Interviewer: The target is a small secreted protein from Methylocystaceae, with this sequence: MISRRMTILALGLGLGLGAFAQPAVADPNYLEQAISDTKEAIAAGKQMESASFVEHIDDAYDHARSAVWQTPVDPIRKGIKYLRKAAKLAKGTSLDKRIDKATEQAELALEQFQSVK

The starting antibody Fv is: VH: QITLKESGPTLVKPTQTLTLTCTFSGFSLSTSGLGVSWIRQPPGKALEWLALILSDDNKFNNPSLKSRLTVTKDTSKNQVVLTMTNMDPVDTATYYCARVQIFKGFDYWGQGTLVTVSS VL: DIQMTQSPSSLSTSVGDRVTITCRASQGISLSLAWYQQKPGKAPKLLIYEASSLFSGVASRFSGSGSGTDFTFTISSLQPEDVATYFCQQHAEKPMTFGQGTKLEIK

Designer: Every structure and binding outcome discussed here is computed, not measured.

Interviewer: Numbering each chain sequentially, the first mutant has heavy-chain Leu52 to Ile, with light-chain Glu93 to Arg and Lys94 to Arg. Leu52 and Lys94 touch target Trp69, while Glu93 touches target Val68 and pairs with Arg77. Is the interaction likely to be reinforced?

Designer: No, likely badly undermined, with no reliable pose. Arg93 may repel target Arg77, though the three changes cannot be separated.

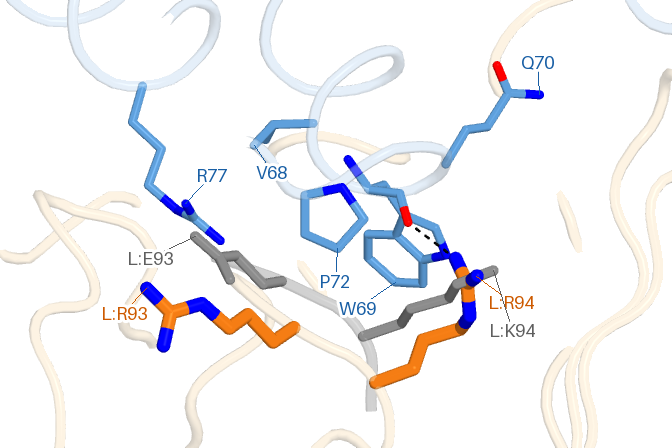
Light-chain Glu93 to Arg and Lys94 to Arg, old side chains gray and new ones orange, with target Trp69 and Arg77 in blue. Throughout, dashed lines are the polar contacts of just the one model drawn; a bond that most other predictions lack is treated as absent in the text.

Interviewer: Take heavy-chain Asp57 to Tyr and Phe60 to Val, with light-chain Ser30 to Glu. Asp57 has no steady contact, Phe60 meets target Trp69 and Gln70, and Ser30 grazes target Arg84. Predict the effect on complex formation.

Designer: It is predicted to be about unaffected, though the pose shifts. Glu30 touches target Lys81 and salt-bridges Arg84, Val60 keeps only Trp69, and Tyr57 stays unengaged. Gains and losses may cancel.

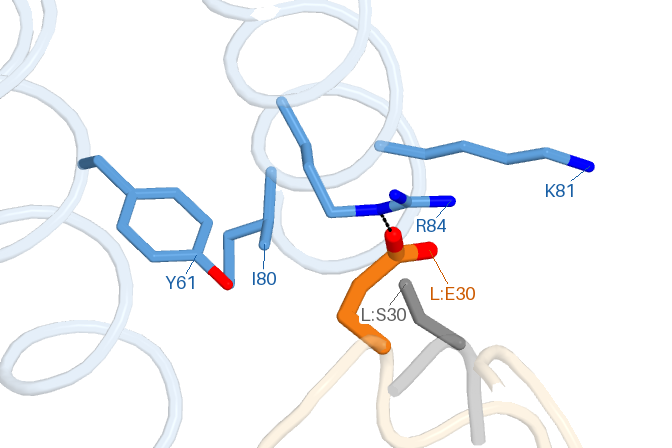
Light-chain Ser30 to Glu, with target Lys81 and Arg84.

Interviewer: Do heavy-chain Leu54 to Asp and Phe60 to Met, with light-chain Ser30 to Gly, improve or worsen binding? Leu54 only brushes target Tyr30.

Designer: They worsen predicted binding, and no dependable pose emerges. Perhaps a charge suits Tyr30 poorly, or flexible methionine supports target Trp69 less well than a ring.

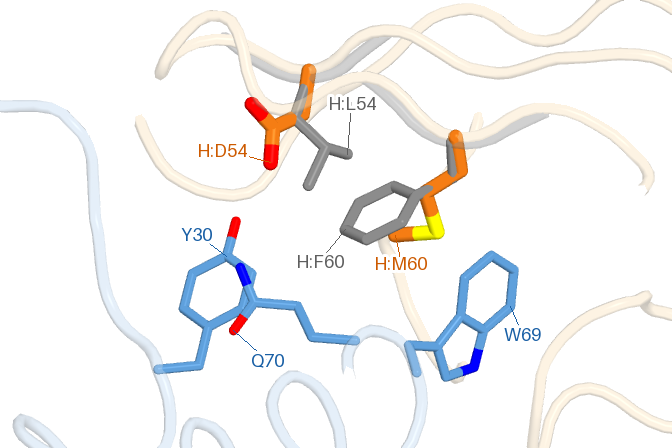
Heavy-chain Phe60 to Met and Leu54 to Asp, overlaid on the template's pose, with target Tyr30 and Trp69.

Interviewer: Consider heavy-chain Phe60 to Thr and light-chain Ser32 to Pro. Ser32 hydrogen-bonds to target Arg65. Is reinforcement likely?

Designer: No, the interaction is likely much weaker, and the placement is uncertain. Proline removes a hydroxyl and may distort the loop, while threonine offers target Trp69 less nonpolar surface.

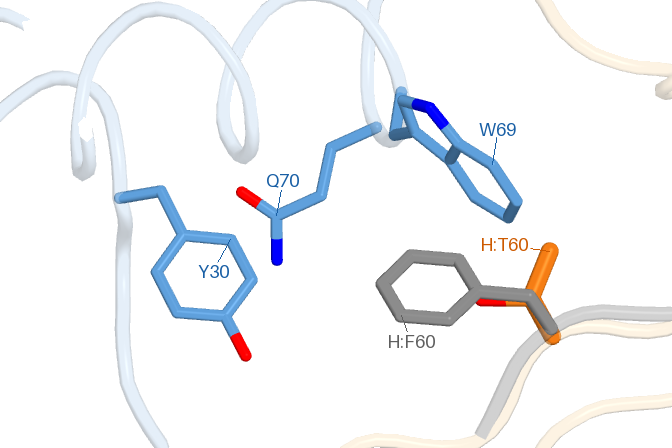
Heavy-chain Phe60 to Thr, overlaid on the template's pose, with target Trp69 and Gln70.

Interviewer: Predict the outcome of heavy-chain Phe103 to Trp, with light-chain Leu31 to Ile and Glu93 to Asp. Phe103 lies against target Asp62, Arg65 and Ser66, and Leu31 against target Arg84.

Designer: Complex formation is predicted to be disfavoured, without a trustworthy pose. Even conservative changes alter reach: tryptophan may crowd the helix, and aspartate may fall short of target Arg77.

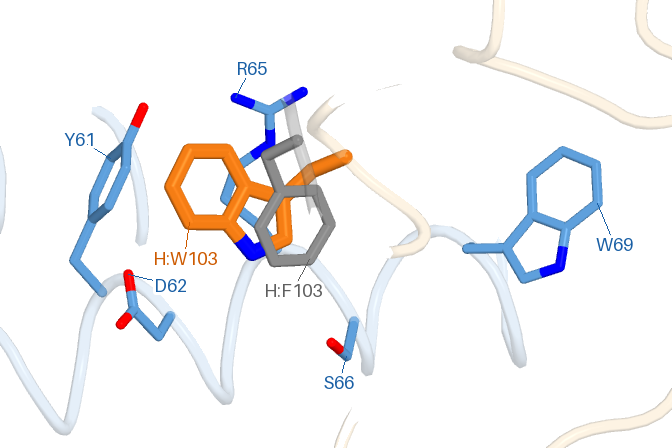
Heavy-chain Phe103 to Trp, with target Asp62, Arg65 and Ser66.

Interviewer: What about heavy-chain Ile102 to Gln and Phe103 to Glu, with light-chain Gln27 to Asp? Ile102 skims target Ser66, and Gln27 skims target Arg77. Better or worse?

Designer: Far worse in the prediction, with no settled pose. One plausible cause is repulsion between Glu103 and target Asp62.

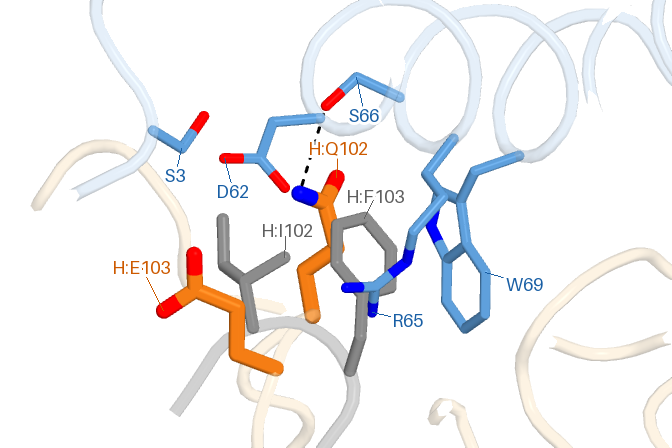
Heavy-chain Phe103 to Glu and Ile102 to Gln, with target Asp62, Arg65 and Ser66.

Interviewer: Are heavy-chain Leu52 to Gly, Phe60 to Val and Ile102 to Val likely to reinforce the interaction? The first two positions contact target Trp69.

Designer: No, they likely undermine it, leaving the pose unresolved. Val60 is tolerated in the second mutant, so I suspect the loss of Leu52, or the combined trimming around Trp69.

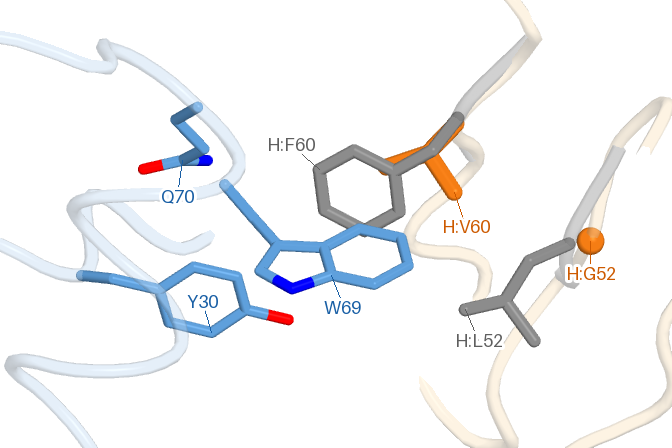
Heavy-chain Phe60 to Val and Leu52 to Gly, overlaid on the template's pose, with target Trp69 and Gln70.

Interviewer: Predict the effect of heavy-chain Asp56 to Leu, with light-chain Ser32 to Tyr and Glu50 to Tyr. Asp56 touches target Pro28 and hydrogen-bonds to Tyr30. Ser32 and Glu50 both hold target Arg65, the latter by a salt bridge.

Designer: Complex formation is predicted to be strongly disfavoured. There is no reliable pose to inspect, but replacing three polar partners with bulkier or greasier residues probably costs their bonds.

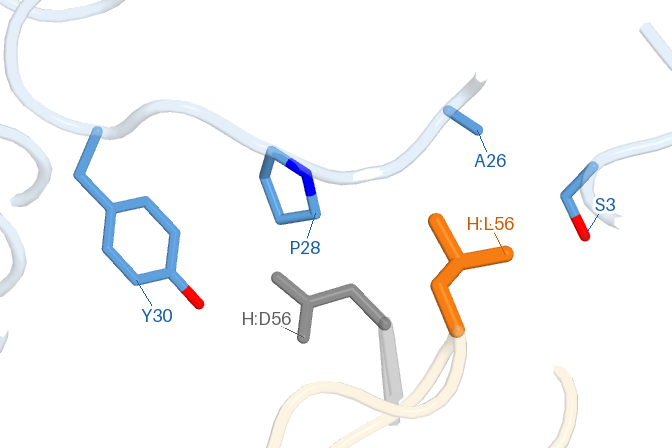
Heavy-chain Asp56 to Leu, overlaid on the template's pose, with target Pro28 and Tyr30.

Interviewer: Now heavy-chain Ile102 to Phe, with light-chain Ser30 to Tyr and Ser32 to Met. Of these, only Ser32 has a firm contact, to target Arg65. Does binding improve or worsen?

Designer: Neither; the prediction looks neutral. Phe102 meets target Asp62, light-chain Tyr30 covers target Ile80, Lys81 and Arg84, and Met32 touches target Arg65 and Ile80. However, heavy-chain Leu52 and light-chain Ala92 let go of target Trp69, which may offset the gains.

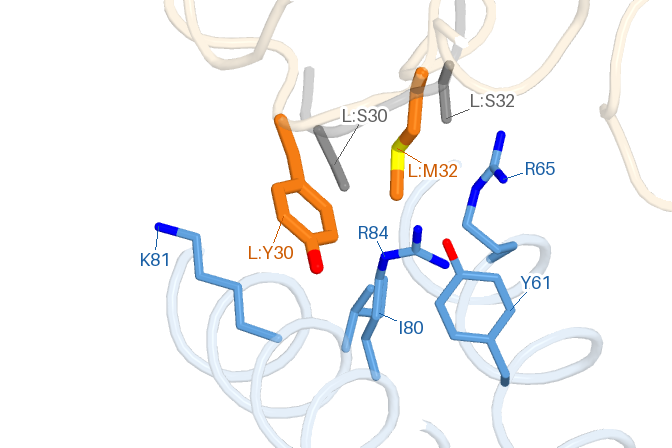
Light-chain Ser30 to Tyr and Ser32 to Met, with target Arg65, Ile80 and Arg84.

Interviewer: Are light-chain Glu93 to Asp and Lys94 to Met likely to reinforce the interaction? The old residues engage target Arg77 and Trp69, respectively.

Designer: No, they likely undermine it severely, and no clear pose results. Every mutant so far that alters Glu93 fares worse, suggesting its length and charge matter, though none isolates it.

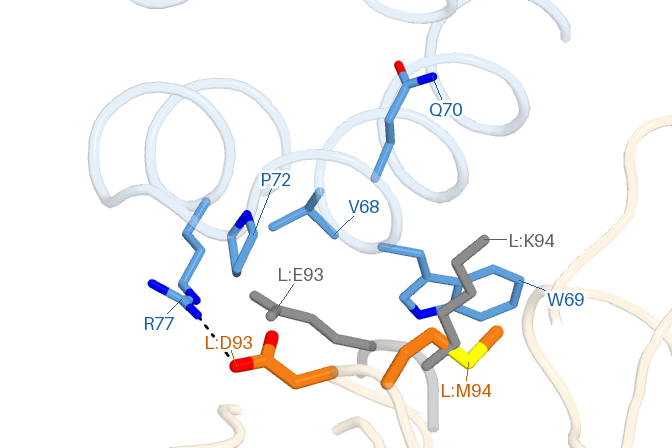
Light-chain Glu93 to Asp and Lys94 to Met, with target Trp69 and Arg77.

Interviewer: Predict the outcome of heavy-chain Asn58 to Val and Phe103 to Ser, with light-chain Ser30 to Asp. Asn58 hydrogen-bonds to target Tyr30, Phe103 rests by target Asp62, and Ser30 grazes target Arg84.

Designer: Complex formation is predicted to be strongly favoured, and this becomes the template. Val58 nestles against target Asp27, Pro28 and Tyr30. Ser103 touches target Tyr61 and Arg65 and hydrogen-bonds to Asp62, while Asp30 touches target Lys81 and salt-bridges Arg84.

Heavy-chain Ile102 also gains a backbone hydrogen bond to Arg65. Small serine may let that loop settle closer, and aspartate suits the basic patch, but the credit is shared.

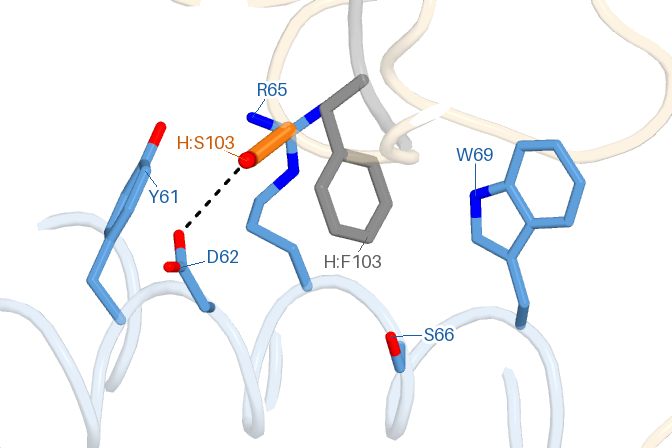
Heavy-chain Phe103 to Ser, with target Tyr61, Asp62 and Arg65.

Interviewer: Do heavy-chain Val100 to Leu and Gln101 to Arg, with light-chain His91 to Asp, improve or worsen binding? The first two lack steady contacts, and His91 hydrogen-bonds to target Arg65.

Designer: They improve predicted binding, and all three join the template. Leu100 reaches target Trp69, although heavy-chain Trp49 loses it. Asp91 salt-bridges Arg65 and has backbone hydrogen bonds with Arg65 and Trp69. Arg101 makes no lasting contact, so the longer leucine and the new charge pair seem the likelier contributors.

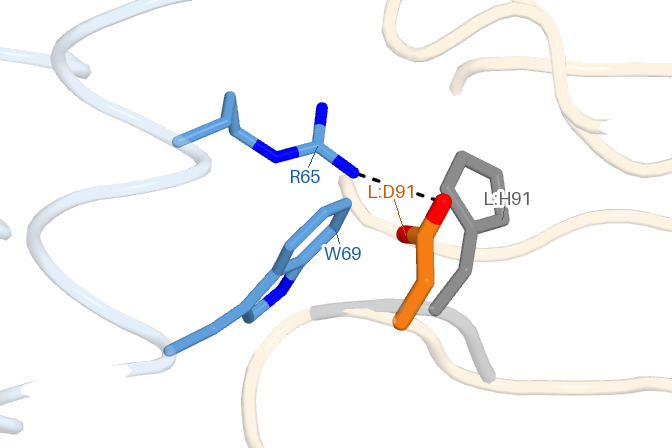
Light-chain His91 to Asp, with target Arg65 and Trp69.

Interviewer: Is reinforcement likely from heavy-chain Leu54 to Ala and light-chain Ser32 to Tyr? In this template, Leu54 leans on target Tyr30, and Ser32 hydrogen-bonds to target Arg84.

Designer: No, the interaction is likely greatly undermined. Tyr32 still bonds to Arg84 and touches target Arg65, but Ala54 loses Tyr30, and heavy-chain Ile102 loses its packing against target Asp62 and Arg65. Alanine may leave a gap while tyrosine crowds the neighbouring loop.

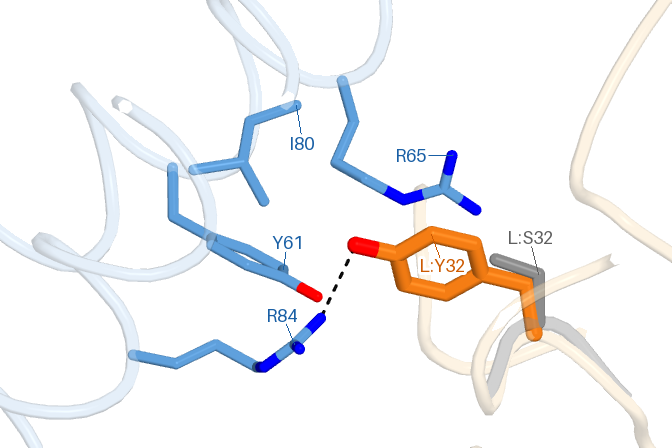
Light-chain Ser32 to Tyr, with the earlier binder overlaid on the mutant's pose, beside target Arg65 and Arg84.

Interviewer: Predict the effect of light-chain Asp91 to Ser and Lys94 to Met. Asp91 pairs with target Arg65, and Lys94 now hydrogen-bonds to the backbone of target Trp69.

Designer: Complex formation is predicted to be favoured, so both enter the template. Ser91 keeps the backbone bonds and hydrogen-bonds to Arg65, which gains a bond from light-chain Ser32 but loses its salt bridges to Asp91 and light-chain Glu50. Met94 lies against Trp69, and that nonpolar fit may outweigh the lost charge pairs. This also points toward Asp93 as the problem in the earlier Met94 mutant, although the templates differ.

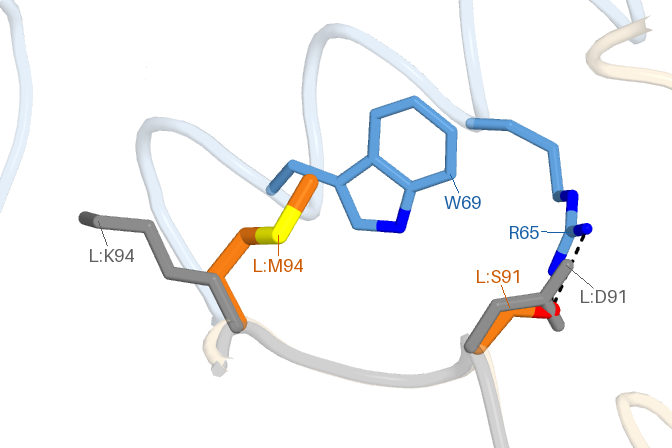
Light-chain Asp91 to Ser and Lys94 to Met, with the earlier binder overlaid on the mutant's pose, beside target Arg65 and Trp69.

Interviewer: Take heavy-chain Val58 to Thr, with light-chain Leu31 to Glu and Ser91 to Leu. Val58 touches target Pro28 and Tyr30, Leu31 touches target Arg84, and Ser91 bonds to target Arg65 and Trp69. Better or worse?

Designer: Neither; predicted binding is about the same, so the template stays. Thr58 hydrogen-bonds to Tyr30 but leaves Pro28, and Glu31 salt-bridges target Arg84 and Lys88. Leu91 releases Arg65, which pairs with light-chain Glu50 again. These trades may balance.

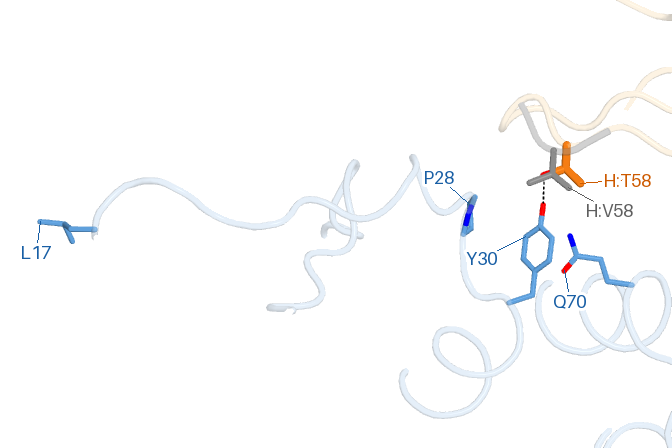
Heavy-chain Val58 to Thr, with target Pro28 and Tyr30.

Interviewer: Which design ranks best overall?

Designer: The current template, predicted to bind far better than the start, with a confidently modelled interface. It carries heavy-chain Asn58 to Val, Val100 to Leu, Gln101 to Arg and Phe103 to Ser, plus light-chain Ser30 to Asp, His91 to Ser and Lys94 to Met.

Its sequence is: VH: QITLKESGPTLVKPTQTLTLTCTFSGFSLSTSGLGVSWIRQPPGKALEWLALILSDDVKFNNPSLKSRLTVTKDTSKNQVVLTMTNMDPVDTATYYCARLRISKGFDYWGQGTLVTVSS VL: DIQMTQSPSSLSTSVGDRVTITCRASQGIDLSLAWYQQKPGKAPKLLIYEASSLFSGVASRFSGSGSGTDFTFTISSLQPEDVATYFCQQSAEMPMTFGQGTKLEIK

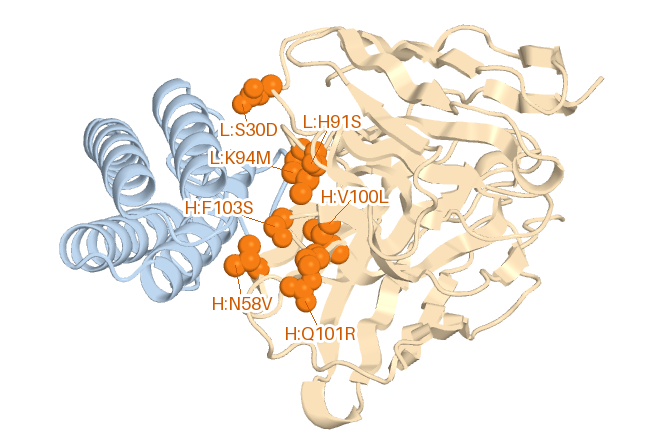
The whole final complex, target pale blue and binder pale orange, with side chains that differ from the start as orange spheres.

Interviewer: What does this target want from a binder?

Designer: The predictions favour nonpolar side chains around target Trp69: heavy-chain Leu52, Phe60, Leu100 and Ile102, and light-chain Met94 and Met96. At target Pro28 and Tyr30, they favour heavy-chain Leu54 and Val58 for packing, with Asp56 supplying a hydrogen bond.

Near target Tyr61 and Arg65, they favour small polar residues, namely serines at heavy-chain 103 and light-chain 32 and 91. The target's basic patch suits light-chain acids, with Asp30 and Glu50 facing Arg84, and Glu93 facing Arg77.

Because the changes come in groups, the warnings are inferences. The predictions argue against shortening light-chain Glu93 or reversing its charge, putting proline or tyrosine at light-chain 32, trimming heavy-chain Leu52 or Leu54, and placing tryptophan or glutamate at heavy-chain 103.